Q: The target is a bacterial plasmid stabilization protein: MILKNVGSVPQTPIYLPEARNAVKKLPPAIKPSVKHGIERFINHPFDGKELVDELSSFRSIAIGKYRIIYMIIEKQRLIEIYFIGHRRDVYMSFKELLEKINKSPF

The starting binder is an antibody Fv: VH: QVQLQESGPGLVKPSETLSLTCTVSGGSISKYNWSWIRQPPGKGLEWIGYILKGGIRLYNPSLRSRVTISVDTSKNQFSLKLSSVTAADTAVYYCARVEKSKKRKTNSLGIWGQGTMVTVSS VL: DIQMTQSPSSLSASVGDRVTITCQASQDISSKLNWYQQKPGKAPKLLIYDASTLHTGVPSRFSGSGSGTDFTFTISSLQPEDIATYYCQQDDLFRSTFGLGTKVDIK

Modelled complex:
């Protein structure tokens, strides 16, 4: 039961800690365009690519050479942004982050 | 010493939302990762999902569209919501703690609750 | 998705016998496999993680081996309290899949 044609109620996406840190670390010249791209994608959250294999819980959307990894919680009308990184290595870097979190005692 | 206890309604009507809470005693919920697992009567185990530190959620792809796992650190609890249930969702539901060390390669489940039966029926 | 084929589905053995259970993964999972014991009416109990490492407090008669796609769980000398169903679990930190289980009984 999926509402494909409804962009859902406009809502501020929730940034998880590593995604917030990634935005802060973006080069100043790029940061405005990435933020602007995110604001546009929240109106069309299903346009992102569904990821596969280990990352099958997530979607990604492209903003220039950057990728935003996120999840849609349809029944609660939430968009959670998990990771932001350069297309060259964003998926491997996200997998490494998840491994670090799983292995860390805190 | 750490103990987990599932709680919630044992009977849920078809099409409604199954909602369970796992209460953690003897330890802090914020120091570990957690899981929900279910077992239909007479059948095997099915992993539902993980909730990791930092709020990262990982779900079984077959349930992803219907499941939410959440944490309430103030109550030392984590929860499961499974929407749009059918008879196929009838099962014993377990919560579990993910065991961790720097050398582990897997999420292994070392501490389990006793389980709670949820029946989906009119 | 990774599929786990666990065999046999059931077995009976005498006290003192060596018992062997296998799991086969549909693709290479390195050593990312755990083993659990579940007695009737009880929650599962972790025995072995990362293919071959005993969990704390688990008796040494339990062991696991394997890597890649083929994994073996062994009880070196079956005891009466080992009557249970045993499950393998593949887990790569992101997703998890259980085998269908092997029921172990005493003759």
């Amino acid at each position: 039961m999926i509402l494909k044609n409804v962009g859902s109620v406009p809502q501020t996406p929730i940034y998880l800690p590593e995604a917030r840190n990634a935005v802060k670390k973006l080069p100043p010249a790029i940061k405005p365009s990435v933020k602007h791209g995110i604001e546009r994608f929240i109106n069309h959250p299903f346009d992102g690519k569904e990821l596969v294999d280990e990352l099958s819980s997530f979607r990604s959307i492209a903003i220039g050479k950057y990728r935003i990894i996120y999840m849609i919680i349809e029944k609660q009308r939430l968009i959670e942004i998990y990771f932001i990184g350069h297309r060259r290595d964003v998926y491997m870097s996200f997998k490494e982050l998840l491994e670090k979190i799983n292995k860390s005692p805190f | 010493q750490v103990q987990l206890q599932e709680s919630g309604p044992g009977l849920v009507k078809p099409s409604e939302t199954l909602s369970l809470t796992c209460t953690v005693s003897g330890g802090s919920i914020s120091k570990y990762n957690w899981s929900w697992i279910r077992q239909p009567p007479g059948k095997g185990l099915e992993w539902i999902g993980y909730i990791l530190k930092g709020g990262i959620r990982l779900y079984n792809p077959s349930l992803r569209s219907r499941v939410t796992i959440s944490v309430d650190t103030s109550k030392n609890q984590f929860s499961l919501k499974l929407s749009s249930v059918t008879a196929a969702d009838t099962a014993v539901y377990y919560c579990a703690r993910v065991e961790k060390s720097k050398k582990r390669k897997t999420n292994s489940l070392g501490i389990w609750g006793q389980g709670t039966m949820v029946t989906v029926s009119s | 998705d990774i599929q786990m084929t666990q065999s046999p589905s059931s077995l009976s053995a005498s006290v003192g016998d060596r018992v062997t259970i296998t799991c086969q993964a549909s693709q290479d999972i390195s050593s990312k496999l755990n083993w659990y014991q579940q007695k009737p009416g009880k929650a599962p109990k972790l025995l072995i993680y990362d293919a071959s490492t005993l969990h704390t407090g688990v008796p040494s008669r339990f062991s696991g081996s394997g890597s890649g796609t083929d994994f073996t769980f062994t009880i070196s000398s079956l005891q009466p309290e080992d009557i249970a169903t045993y499950y393998c679990q593949q887990d790569d930190l992101f997703r998890s899949t259980f085998g269908l289980g092997t029921k172990v009984d005493i003759k």

Where do they meet?

A: Numbering runs sequentially along each chain, and residues without a VH or VL label are the target's. CDR-H2, CDR-H3 and CDR-L3 gather around the target helix bearing Leu98, Ile101 and Asn102. CDR-H2 also reaches strand residues Met71, Glu80 and Tyr82, while CDR-L3 meets the loop at Asp53 and Glu54. All structures and binding changes here are computed, not measured.

Q: VH Arg57 in CDR-H2 forms a salt bridge with Glu80. Does R57W leave binding unchanged?

A: No, predicted binding falls sharply, and the model finds no reliable pose. Losing the charge pair is a likely cause.

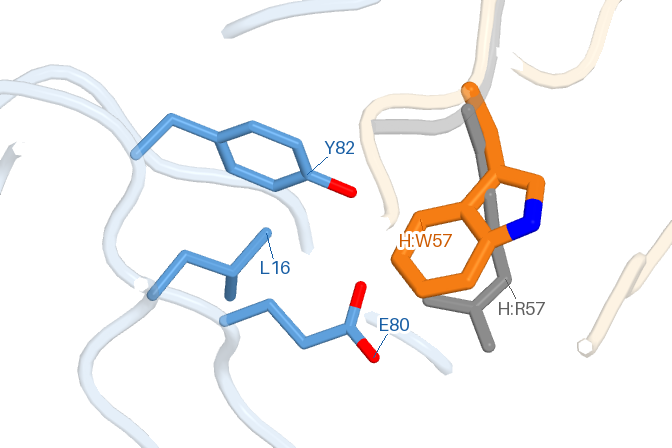
VH R57W near target Leu16, Glu80 and Tyr82, with the old side chain gray, the new one orange and target residues blue. Each close-up shows one of several predicted models, with close polar atoms joined by dashes; the discussion ignores those that don't recur across predictions.

Q: VH Arg104 in CDR-H3 grazes Lys103. Does R104K tighten or loosen the modelled complex?

A: It tightens it, and this variant becomes the baseline. The lysine lies against Asn102 and Lys103 and hydrogen-bonds to the Asn102 backbone, while VH Lys100 picks up Pro105. The smaller charged tip may fit the helix end better.

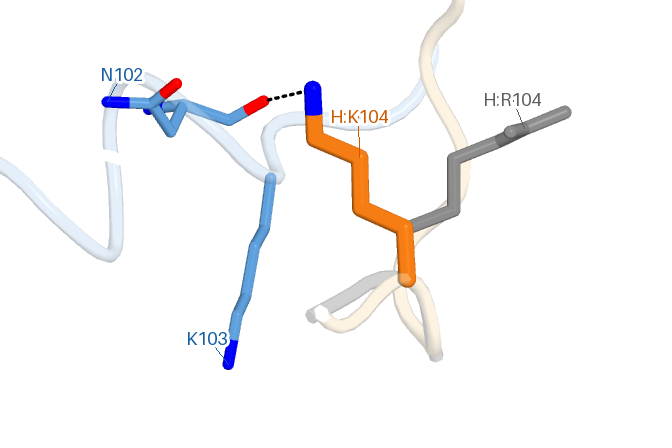
VH R104K beside target Asn102 and Lys103.

Q: VH Asn33 in CDR-H1 lightly touches Ile101 and Asn102. True or false: N33H strengthens binding.

A: False; predicted binding is much weaker. Histidine rests on Ile101, but VH Lys104 loses its hold on Asn102. The ring may disturb the neighboring loop.

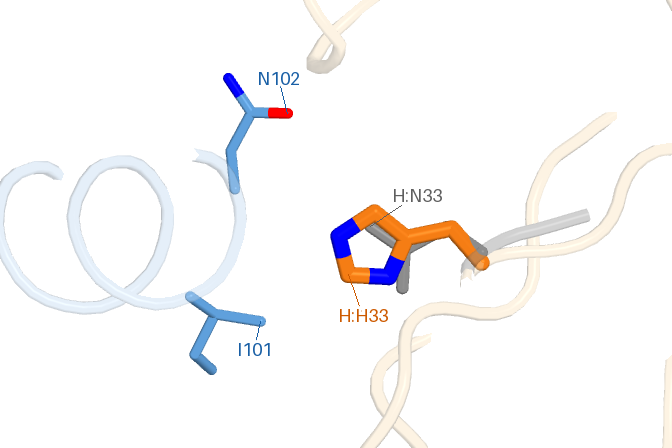
VH N33H beside target Ile101 and Asn102.

Q: VH Leu52 in CDR-H2 sits against Ile101 and Asn102. Is binding the same with L52T?

A: No, it is predicted to drop steeply, with no dependable pose. Threonine is probably too short and polar to cover Ile101.

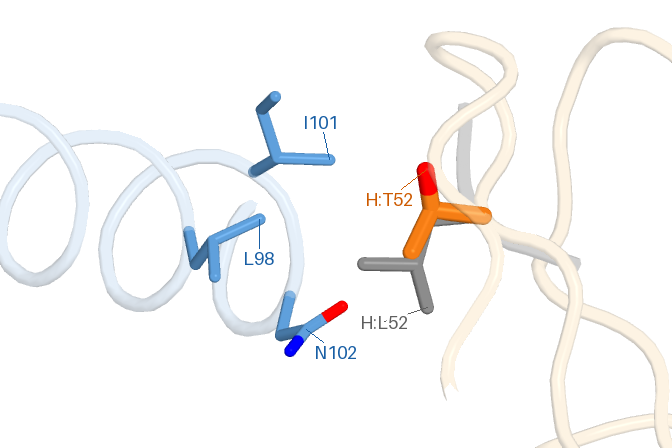
VH L52T near target Leu98, Ile101 and Asn102.

Q: Back at VH Asn33, with its faint helix contacts, does N33L tighten or loosen the complex?

A: It loosens the modelled complex. Leucine packs against Asn102 but cannot hydrogen-bond to it, which may make it a poorer neighbor.

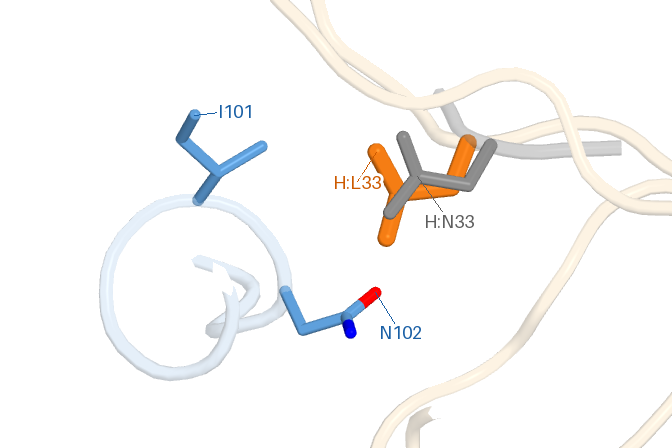
VH N33L beside target Ile101 and Asn102.

Q: VL Leu93 in CDR-L3 contacts Glu99, Asn102 and Lys103, and its backbone hydrogen-bonds to Asn102. True or false: L93H improves binding.

A: False; computed binding is far weaker, and the pose is uncertain. This spot may need a nonpolar side chain.

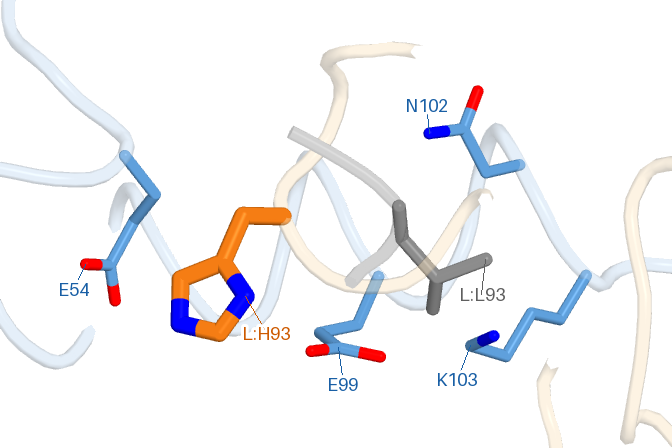
VL L93H near target Glu54, Glu99, Asn102 and Lys103.

Q: VH Lys100 in CDR-H3 leans on Pro105 and Phe106. Does K100Y leave binding unchanged?

A: No, predicted binding goes up, making VH R104K+K100Y the baseline. Tyrosine takes over packing against Asn102 and Lys103 from VH Lys104, which also loses its hydrogen bond. New hydrogen bonds link VH Asn33 to Asn102 and VH Lys53 to the Ile101 backbone. The ring may help seat several loops around the helix.

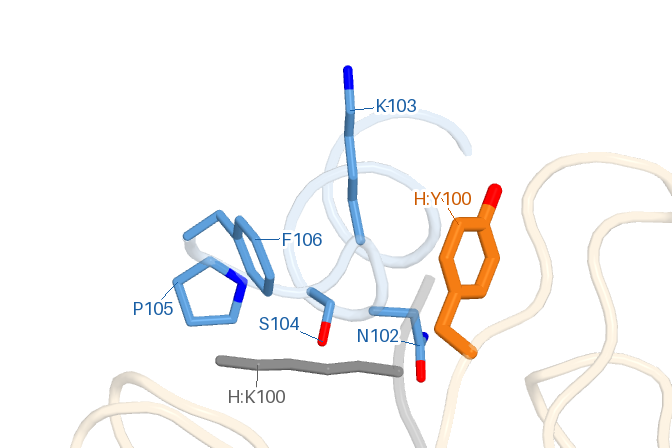
VH K100Y beside target residues Asn102 through Phe106.

Q: With VH Asn33 now bonded to Asn102, does N33H tighten or loosen this complex?

A: It loosens it greatly in the model, leaving no trustworthy pose. Histidine apparently cannot stand in for the small amide in either background.

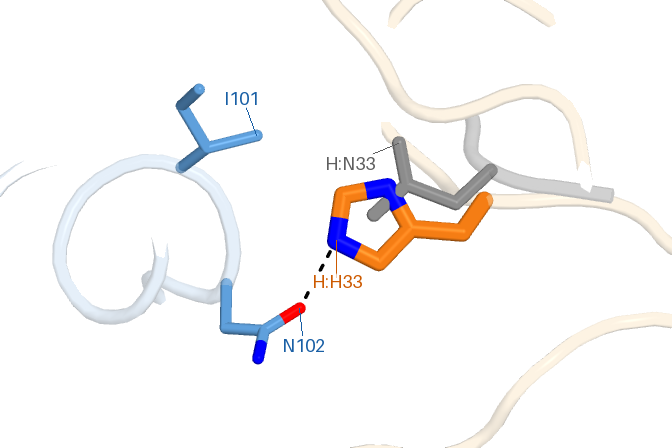
VH N33H near target Ile101 and Asn102.

Q: VH Tyr32 in CDR-H1 just brushes Ser104. True or false: Y32H strengthens binding.

A: False; predicted binding weakens. Histidine makes no lasting target contact, and VH Lys53 shifts a hydrogen bond from the Lys103 backbone to that of Ser104. The tyrosine may help position nearby residues.

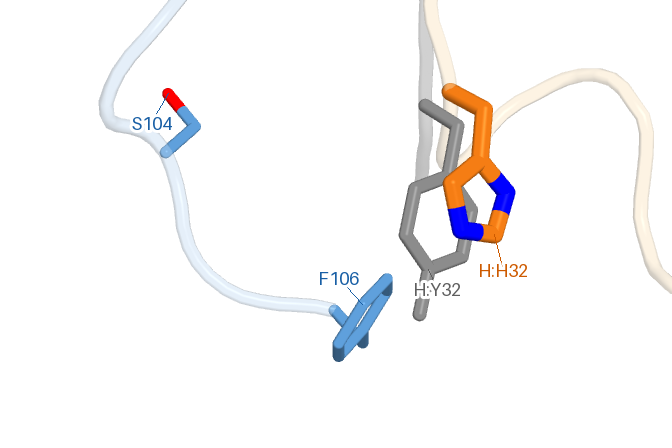
VH Y32H near target Ser104 and Phe106.

Q: VH Gly55 in CDR-H2 skims Leu16, Glu80 and Tyr82. Does binding stay the same with G55E?

A: No, it falls a long way in the prediction. Glutamate reaches Pro17, while VH Asn33 loses its bond to Asn102. Added bulk, or repulsion from Glu80, could displace the loop.

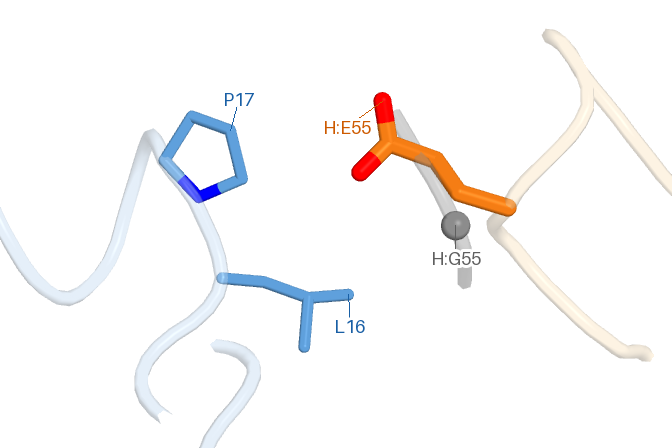
VH G55E beside target Leu16 and Pro17.

Q: Neighboring VH Gly54 scarcely contacts Leu16 and Pro17. Does G54Y tighten or loosen the modelled complex?

A: It loosens it substantially. Tyrosine meets Leu16 and Ile101, but VH Asn33 and VH Lys53 lose their hydrogen bonds to the target. This turn probably needs glycine's small size or backbone freedom.

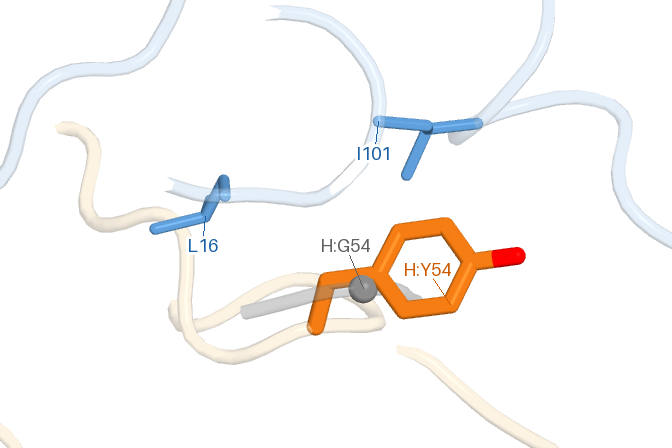
VH G54Y beside target Leu16 and Ile101.

Q: VH Leu52 now rests on Ile101. True or false: L52M strengthens binding.

A: False; predicted binding is essentially unchanged, so leucine stays. Methionine spans Leu98, Ile101 and Asn102, but VH Tyr100 and VL Leu93 lose contact with Asn102. The gains and losses may cancel.

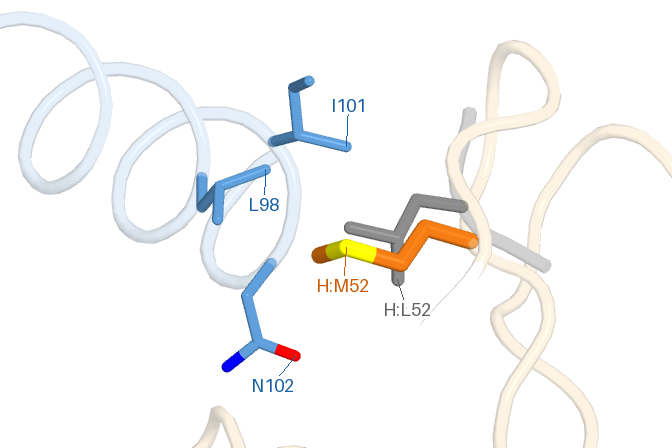
VH L52M beside target Leu98, Ile101 and Asn102.

Q: VH Asn33 still hydrogen-bonds to Asn102 in the baseline. Does N33F leave binding unchanged?

A: No, computed binding drops sharply. Phenylalanine presses against Ile101 and Asn102 without that bond, and VH Lys53 loses its bonds to the target backbone. Extra packing seems a poor exchange for these polar contacts.

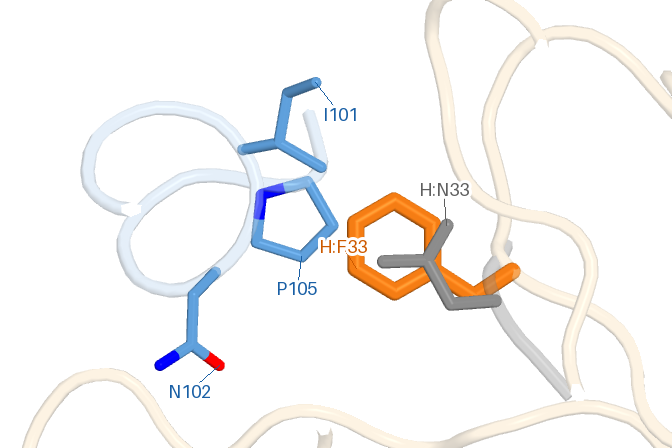
VH N33F near target Ile101, Asn102 and Pro105.

Q: VL Arg95 in CDR-L3 lies along Asp53 and Glu54. Does R95T tighten or loosen the complex?

A: The modelled complex is much looser. Threonine has no persistent target contact, probably because it lacks the reach and positive charge that suit this acidic loop.

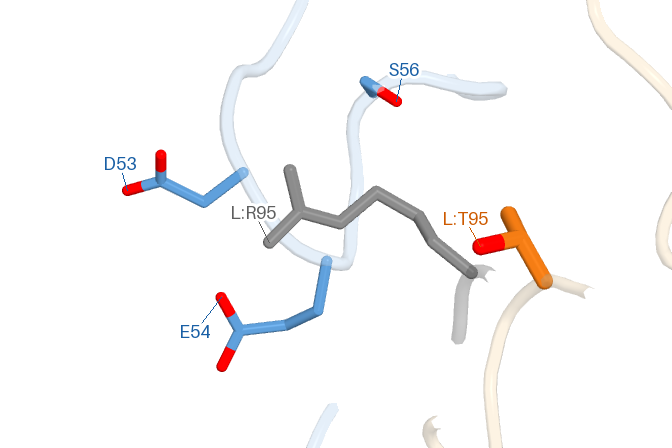
VL R95T near target Asp53, Glu54 and Ser56.

Q: VL Leu93 now touches Glu99 and Asn102. True or false: L93F improves binding.

A: False; predicted binding is about the same, and the baseline stands. Phenylalanine keeps both contacts, suggesting that histidine's earlier trouble lies more in polarity than in its ring.

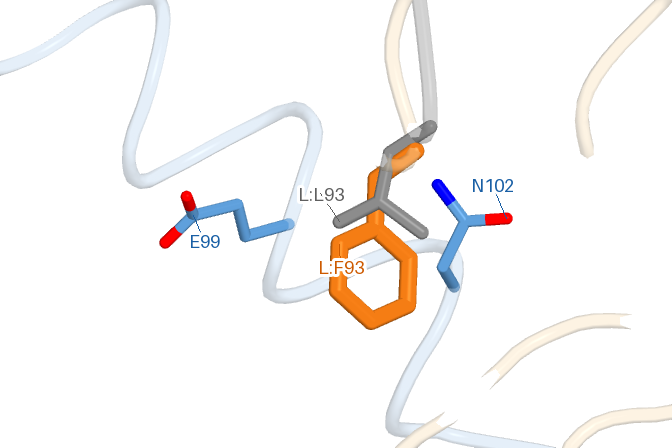
VL L93F beside target Glu99 and Asn102.

Q: VH Tyr32 has only its glancing contact with Ser104. Does Y32T leave binding unchanged?

A: No, predicted binding goes down. Threonine merely grazes Pro105, and the contacts do not explain the loss.

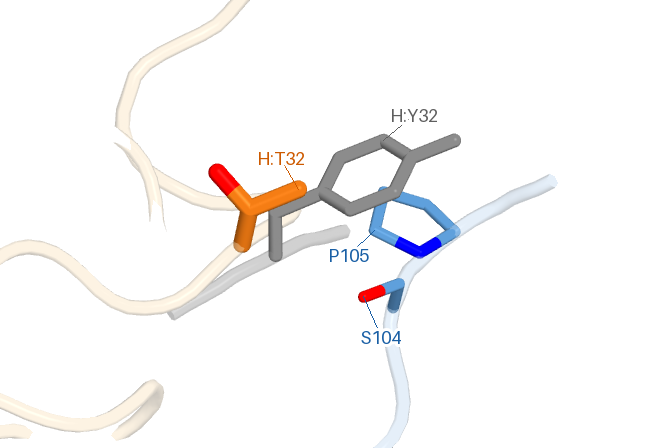
VH Y32T near target Ser104 and Pro105.

Q: Which variant is best overall?

A: VH R104K+K100Y is predicted to bind far better than the start, with moderate confidence in its interface. Its sequence is: VH: QVQLQESGPGLVKPSETLSLTCTVSGGSISKYNWSWIRQPPGKGLEWIGYILKGGIRLYNPSLRSRVTISVDTSKNQFSLKLSSVTAADTAVYYCARVEYSKKKKTNSLGIWGQGTMVTVSS VL: DIQMTQSPSSLSASVGDRVTITCQASQDISSKLNWYQQKPGKAPKLLIYDASTLHTGVPSRFSGSGSGTDFTFTISSLQPEDIATYYCQQDDLFRSTFGLGTKVDIK

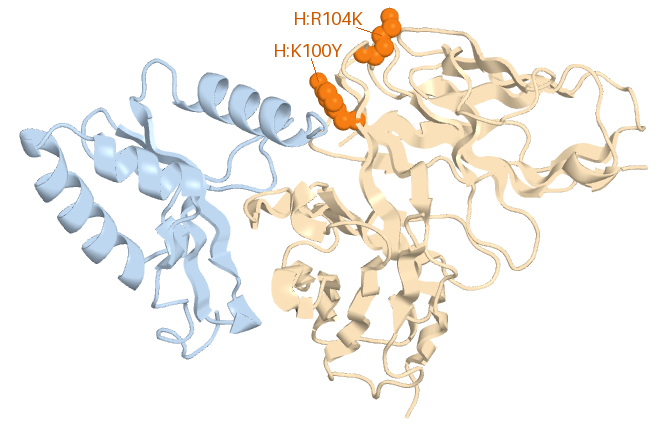
The final complex, with the target pale blue, the binder pale orange and the VH R104K+K100Y side chains as orange spheres.

Q: What does this target want from a binder?

A: The predictions favor a mix of packing and hydrogen bonds around Ile101, Asn102 and Lys103. That means tyrosine at VH 100, a small amide at VH 33, and nonpolar side chains at VH 52 (leucine or methionine) and VL 93 (leucine or phenylalanine). Lysine is favored over arginine at VH 104, though that comparison precedes K100Y.

They also favor arginines facing the acidic spots: VH 57 at Glu80, and VL 95 at Asp53 and Glu54. VH Ile56 and VL Phe94 cover Leu98, but no substitution tests them.

The predictions argue against enlarging VH Gly54 or VH Gly55, adding bulk at VH 33, putting polar residues at VH 52 or VL 93, or replacing VH Tyr32. A residue with little target contact is not necessarily free to change.